The target is a riboflavin kinase from Chlorarachniophyceae, possibly a single domain of it: MKALESCVCLKGKVVKGFQRGSKLLGWPTANLDPKAFENKIDHLDQGVYFGLAKIATHEKVFKTALSVGWNPHFKNKEKTVEAYLVNEFKEDFYGVEMRLMIVGHVRPQIPFDGLESLKKAIQGDVDATVQVLELQKYAKLYTDDFFSDSTAKSQL

The starting binder is a 94-residue minibinder: QKKKKLNLNYFPLSILEDQADFFLALAKGEEVDEEELEEIEDQMLGMMENQGMSGDDLLDVFRQYVEMVYDEDDAKDQAKAFKKVLDKVVKANQ

Computed backbone of the complex, before any changes:
């Protein structure tokens, strides 16, 4: 696993499919609206990354495994970002704003025998993400200004 | 069973989940969005043309997914509906 030379910071909405993976994986996932990419991920290879995410409905910064893939549309190849936030969420978050910091690379894309093998690999990626983001060298990222709300808080 | 290896990281898992939801509704006789059907047909064609997957590969992946996530009866109905639409896409593009 290898840190990026600089973190990639994306801000955008969780689009249809926040629950899409929860049935297979046992926890929710979030697809990031491609408008958030702003060409910031053009240099990232397809694969699995580790990072941190904050969603507008929660104060916590979550450890996050994510995949960078591509859209199989007939004539267009657009990248996709599907994030697996490490937390037990009670509610679906369609339309929720997310701030995603991509910190490092877990692995390239690899072939699998089937979906069960893929599920096990994703569980391993999540475990590795949790472990690596406990390292002291990443501690300051949890309080990075990227996760701060620029709007003054209400007195309520 | 002899299953060939597939590079599933090229295809977002959320697409399988959307297709499964759609085909469950279709199999139960619910009215479905024709624009969503067209999008699914485009996804099928794109996987075959851009990812080198055969129609059999697509069906195998979809069947694996629904068999892992849904009850046996629902999974069988979803796979049958998926196959009918897939066969139409394959014929239309011969």
């Amino acid at each position: 696993m290898k840190a990026l030379e600089s973190c990639v910071c994306l801000k955008g909405k969780v689009v249809k499919g926040f629950q899409r993976g929860s049935k297979l994986l046992g926890w929710p996932t979030a697809n990031l609206d491609p408008k958030a990419f702003e060409n910031k991920i053009d240099h990232l290879d397809q694969g699995v990354y580790f990072g941190l995410a904050k969603i507008a409905t929660h104060e916590k910064v979550f450890k996050t495994a994510l995949s960078v893939g591509w859209n199989p549309h007939f004539k267009n190849k657009e990248k996709t970002v599907e994030a697996y936030l490490v937390n037990e969420f009670k509610e679906d978050f369609y339309g929720v704003e997310m701030r995603l910091m991509i910190v490092g690379h877990v692995r390239p894309q690899i072939p699998f025998d089937g979906l069960e093998s893929l599920k096990k690999a994703i569980q391993g990626d999540v475990d590795a993400t949790v472990q690596v983001l406990e390292l002291q060298k990443y501690a300051k990222l949890y309080t990075d200004d990227f996760f701060s709300d620029s709007t003054a808080k209400s007195q309520l | 069973q002899k299953k060939k290896k597939l590079n599933l990281n090229y295809f977002p898992l959320s697409i399988l989940e959307d297709q499964a939801d759609f085909f469950l509704a279709l199999a139960k006789g619910e009215e479905v969005d024709e624009e969503e059907l067209e999008e699914i047909e485009d996804q099928m064609l794109g996987m075959m043309e851009n990812q080198g997957m055969s129609g059999d590969d697509l069906l195998d992946v979809f069947r694996q997914y629904v068999e892992m996530v849904y009850d046996e009866d629902d999974a069988k109905d979803q796979a049958k509906a998926f196959k009918k639409v897939l066969d139409k896409v394959v014929k239309a593009n011969q």

The site spans the target's strands around Ser67 and Glu82, its helix from Leu115 to Asp125, and loops around Leu24, Trp70 and Phe112. Every structure and outcome here reflects how a prediction model sees the interface, and none comes from the lab. The starting binder, which has no reliably predicted pose, is the first working design.

## Mutant 1

What comes of tyrosine in place of Phe11, aspartate in place of Ser14 and proline in place of Asp18, all in the binder's first helix?

The mutant is predicted to bind worse and is dropped. Neither version docks convincingly, so contacts cannot explain the difference.

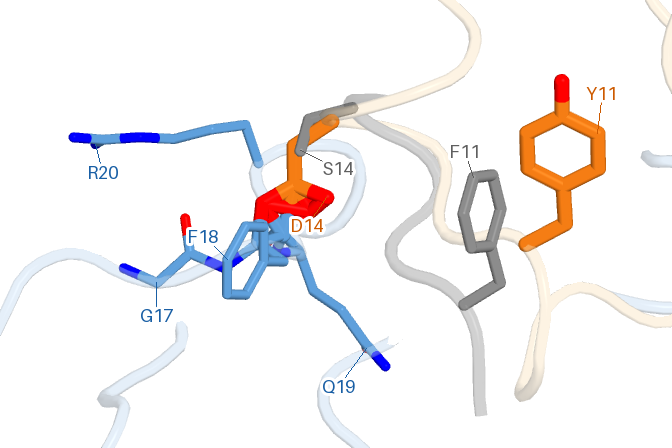
Binder edits Ser14 to Asp and Phe11 to Tyr near target Gly17, Phe18, Gln19 and Arg20, with the old binder laid onto the new pose, old side chains gray, new ones orange and target residues blue. Only one of the repeated predictions is pictured each time, with dashes for its possible hydrogen bonds; the discussion ignores those that don't recur across predictions.

## Mutant 2

How does the first helix fare with tryptophan in place of Tyr10?

The modelled interface improves, making this the working design. A definite pose emerges, with Trp10 against the target's Thr29, Val48, Ala65, Leu66, Ser67, Tyr84 and Ile122 and hydrogen-bonded to its Asp125. A broad ring bearing a donor seems to suit this largely hydrophobic pocket with an acidic partner.

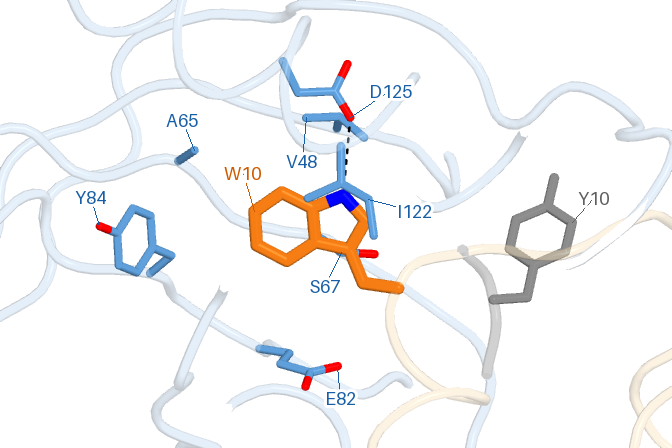
Binder Tyr10 to Trp among target Val48, Tyr84, Ile122 and Asp125, with the old binder laid onto the new pose.

## Mutant 3

What about arginine in place of Phe11, with leucine in place of Val61 in the third helix?

This is a predicted gain, and both edits stay. Arg11 retains the phenylalanine's contact with target Pro72 and backbone hydrogen bond to target Glu82, and also reaches target Asn31. Leu61, like valine, rests on target Leu115. Arginine may suit the polar surroundings and leucine may fit more snugly, but their contributions cannot be separated.

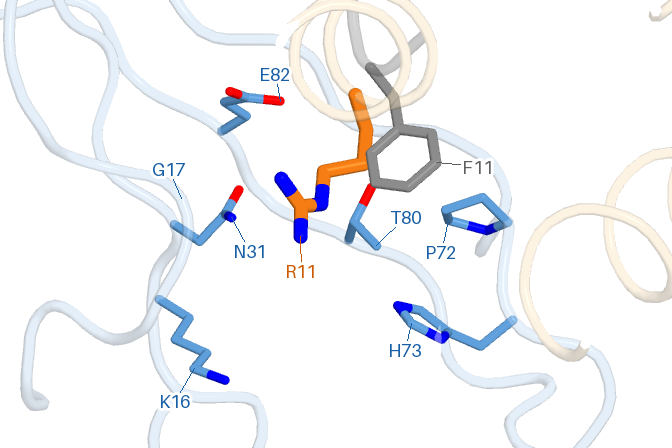
Binder Phe11 to Arg beside target Asn31, Pro72 and Glu82.

## Mutant 4

What does isoleucine in place of Met68 do in the third helix?

It is expected to hurt badly, so methionine stays. Met68 lies against target Leu24, whereas isoleucine meets target Leu115 instead. The shorter, branched side chain probably cannot match methionine's flexible reach.

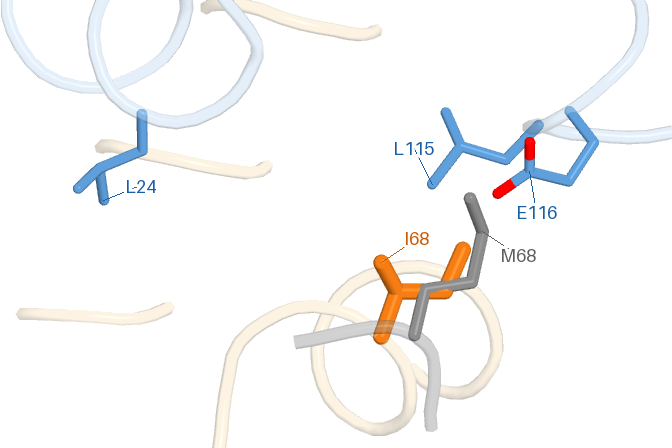
Binder Met68 to Ile near target Leu24, Leu115 and Glu116.

## Mutant 5

What follows from lysine in place of Ile15, arginine in place of Glu17 and, in the second helix, isoleucine in place of Glu49?

The predicted loss is large, and the mutant is discarded. In the working design, Ile15 touches target Pro72, Glu17 hydrogen-bonds to target Ser22, and Glu49 leans on target Phe74. The mutant has no dependable pose. Added positive charge near the target's lysine-bearing loops is one possible cause.

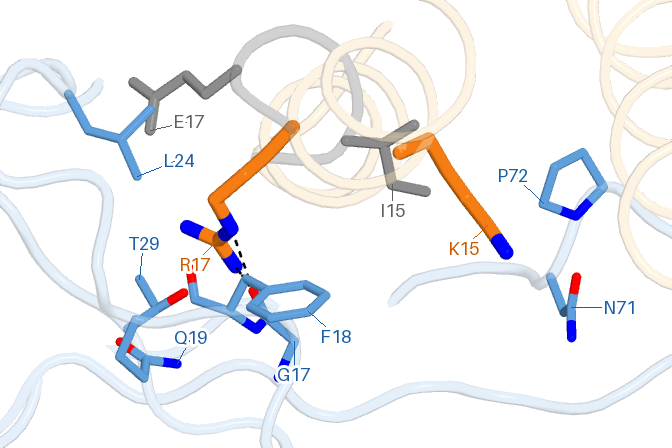
Binder Glu17 to Arg and Ile15 to Lys near target Gln19, Leu24 and Pro72.

## Mutant 6

How do alanine in place of Glu17 and valine in place of Leu61 fare together?

The modelled interface deteriorates sharply, and neither is kept. Ala17 touches target Gly21 but cannot make glutamate's hydrogen bond to target Ser22, while Val61 only grazes target Leu115. Shortening either side chain could be responsible.

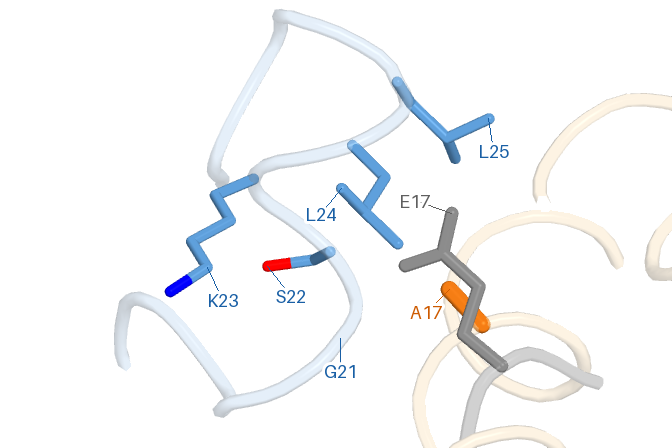
Binder Glu17 to Ala beside target Gly21, Ser22 and Lys23.

## Mutant 7

What happens with histidine in place of Lys3 and glutamine in place of Asn7, both in the N-terminal loop, plus tyrosine in place of Met68?

This mutant is predicted to bind far worse and is set aside. His3 loses lysine's salt bridge to target Asp113. Gln7 lies against target Gln109 and Pro111 but lacks asparagine's hydrogen bonds to target Trp70 and Gln109. Tyr68 leaves target Leu24 for Leu115 and Glu116. New hydrogen bonds, including one from Tyr68 to that glutamate, apparently fail to compensate.

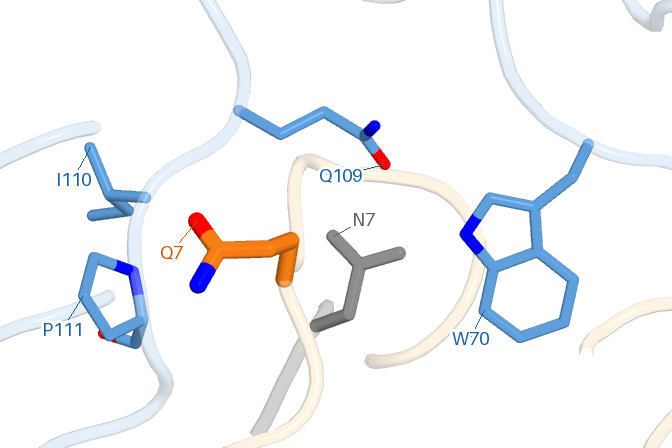
Binder Asn7 to Gln near target Trp70, Gln109 and Pro111.

## Mutant 8

What is the effect of valine in place of Pro12, early in the first helix?

The result is a large predicted gain, and the working design takes the edit. Both residues sit against target Trp70, so the side-chain contact explains little. Nearby, binder Asn9 gains a hydrogen bond to that tryptophan's backbone. Removing proline's ring restores a backbone NH and may let this stretch settle more favorably.

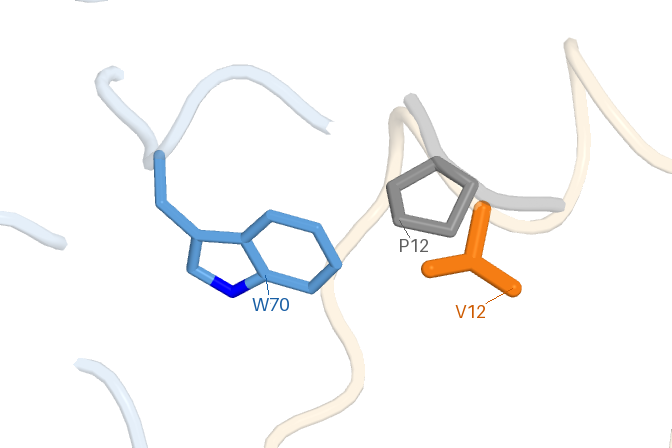
Binder Pro12 to Val against target Trp70.

## Mutant 9

How does the N-terminal loop respond to phenylalanine in place of Asn7?

The edit is expected to hurt and is not adopted. Phe7 keeps the backbone hydrogen bond to target Trp70 and spreads across target Gln109, Ile110 and Pro111, but loses asparagine's hydrogen bond to Gln109. In this setting, wider packing seems not to repay that loss.

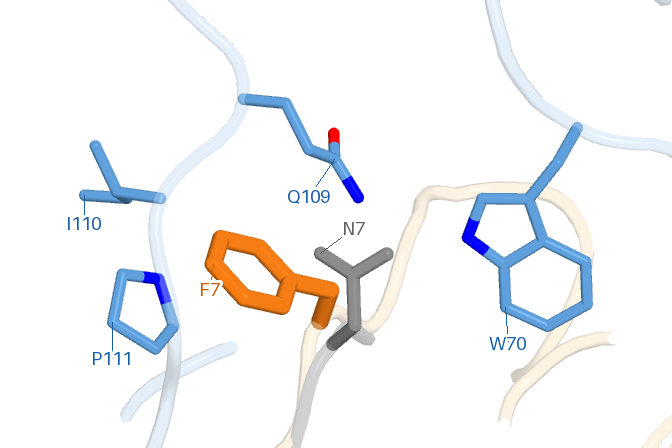
Binder Asn7 to Phe beside target Gln109, Ile110 and Pro111.

## Mutant 10

What if phenylalanine in place of Asn7 comes with phenylalanine in place of Leu6 and tyrosine in place of Trp10?

The combination is predicted to bind better and becomes the working design. Phe6 preserves leucine's backbone-to-backbone hydrogen bond with target Phe112, and Phe7 again covers target Gln109 to Pro111. Tyr10 occupies the same pocket as tryptophan, trading target Thr29 for Glu82 while still hydrogen-bonding to target Asp125.

Phe7 alone was a predicted loss, and the starting binder had Tyr10 without a clear pose. Their value therefore appears to depend on the surrounding sequence.

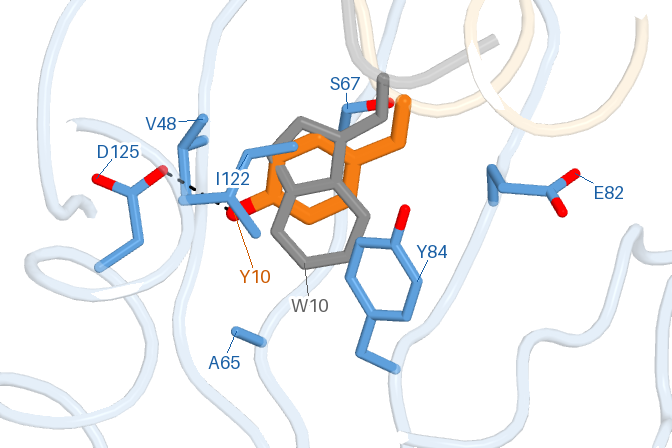
Binder Trp10 to Tyr among target Val48, Glu82, Tyr84, Ile122 and Asp125.

## Mutant 11

What results from arginine in place of Lys4, leucine in place of Phe6 and, in the second helix, methionine in place of Gln51?

The modelled interface deteriorates, so the working design stands. Residue 4 hardly meets the target either way, and Leu6 keeps the backbone bond to target Phe112. Met51 touches target Pro72, whereas glutamine lay on target Trp70. Binder Phe7 and Asn9 also lose their hydrogen bonds to Trp70, suggesting a looser hold on that loop.

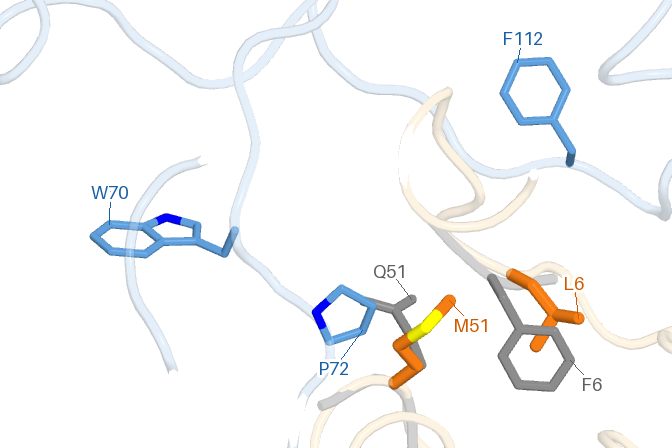
Binder Phe6 to Leu and Gln51 to Met near target Trp70, Pro72 and Phe112.

## Mutant 12

How does the binder fare with isoleucine in place of Leu13, proline in place of Glu17 and lysine in place of Met68?

These edits bring a predicted loss and are left behind. Ile13 keeps target Leu25 but exchanges target Leu24 for Leu118 and Ile122. Pro17 forfeits the hydrogen bonds to target Ser22 and Lys23 and may strain the helix. Lys68 forms a salt bridge with target Glu116, but approaches the like-charged target Lys119 and abandons methionine's packing on target Leu24 and Leu115. Any of the three could contribute.

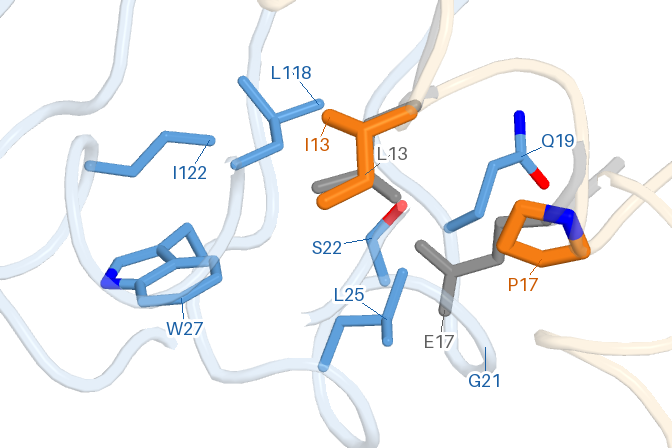
Binder Leu13 to Ile and Glu17 to Pro near target Gly21, Ser22, Leu25, Leu118 and Ile122.

## Mutant 13

What about arginine in place of Lys3, with glutamate in place of Leu45 in the second helix?

The pair is expected to hurt and goes no further. Lys3 rests against target Asp113 and Leu45 against target Phe74, while their replacements scarcely reach those partners. Arginine preserves the charge but not the contact, and glutamate is probably a poor substitute for leucine beside an aromatic ring.

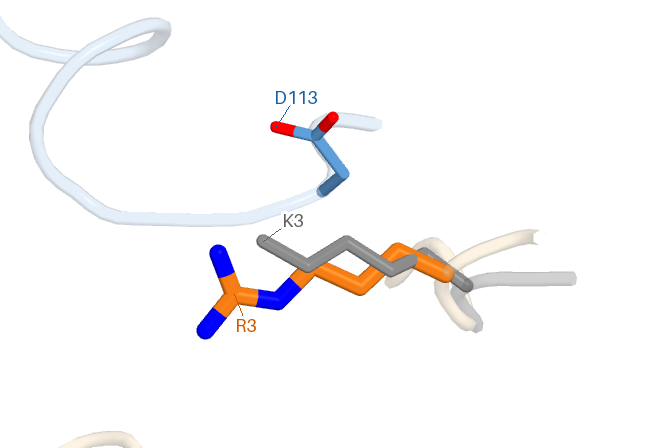
Binder Lys3 to Arg near target Asp113.

## Mutant 14

What comes of glutamate in place of Lys3 and arginine in place of Tyr10?

The mutant is predicted to bind worse and is not retained. Glu3 brings a negative charge close to target Asp113. Arg10 touches target Leu25, Thr29 and Ile122, but gives up most of tyrosine's pocket and its hydrogen bond to target Asp125. Both repulsion and lost aromatic packing are plausible causes.

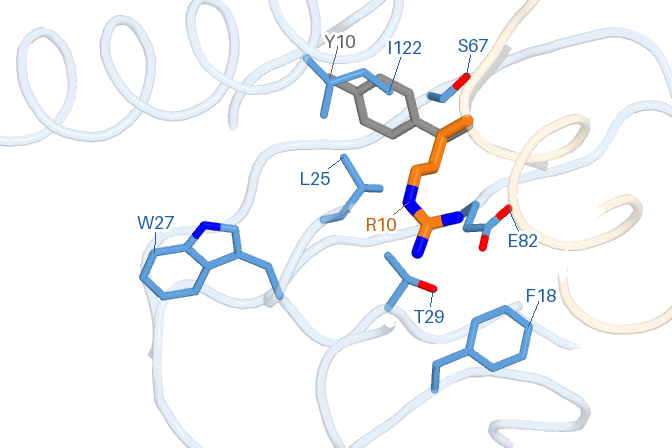
Binder Tyr10 to Arg near target Leu25, Thr29, Glu82, Ile122 and Asp125.

## Mutant 15

What happens with methionine in place of Phe6, histidine in place of Leu16 and leucine in place of Met47?

A steep predicted loss leaves the working design unchanged. In that design, Phe6 pairs with the backbone of target Phe112, Leu16 in the first helix touches target Leu115, and Met47 in the second lies on target Trp70 and Pro72. The mutant finds no reliable pose. Polar histidine may disrupt a hydrophobic contact, though no edit is tested alone.

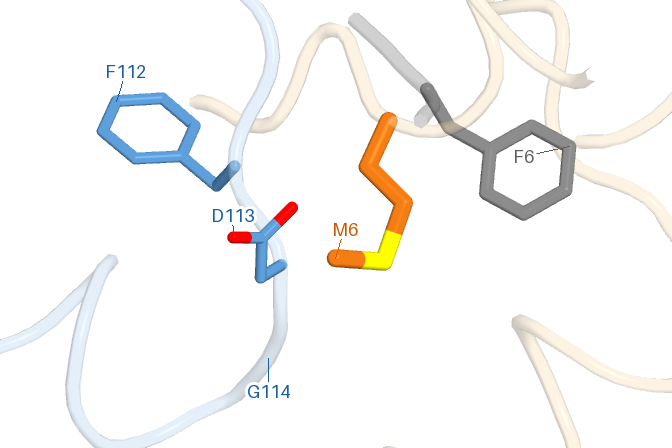
Binder Phe6 to Met near target Phe112, Asp113 and Gly114.

## What the target wants

The best design is mutant 10, which has a confidently modelled interface and is predicted to bind far better than the start: QKKKKFFLNYRVLSILEDQADFFLALAKGEEVDEEELEEIEDQMLGMMENQGMSGDDLLDLFRQYVEMVYDEDDAKDQAKAFKKVLDKVVKANQ

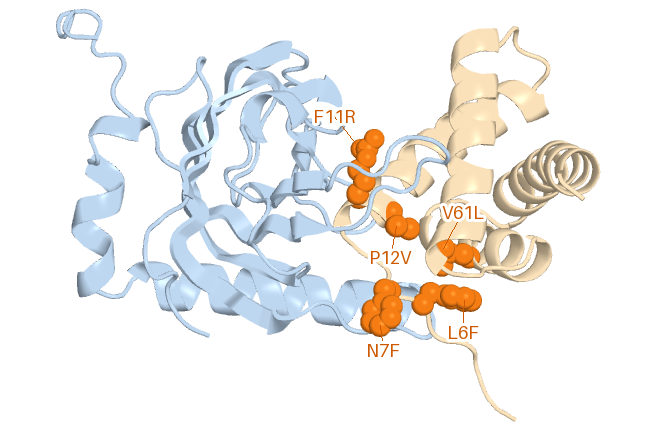
The final complex, with the target pale blue, the binder pale orange and side chains that differ from the start as orange spheres.

The predictions favor an aromatic hydrogen-bond donor, tyrosine or tryptophan, at binder position 10, between target Val48, Tyr84, Ile122 and Asp125. Valine is preferred to proline at 12, and arginine at 11 ends up in a salt bridge with target Glu82. The binder's N-terminal loop makes backbone hydrogen bonds to target Phe112 and Trp70, with phenylalanines at 6 and 7 supported only in combination with Tyr10.

The favored design covers target Leu24 and Leu115 with hydrophobic side chains, including binder Leu13, Leu16, Leu61 and Met68, and sets binder Leu45 and Met47 against the target's Trp70 to Phe74 loop. It also keeps binder Glu17 hydrogen-bonded to target Ser22 and Lys23, and binder Lys3 beside target Asp113.

The clearest edit to avoid is isoleucine at 68. On weaker evidence from combined edits, the predictions also disfavor replacing Lys3 or Glu17, and putting charged or polar side chains at the binder's hydrophobic contacts.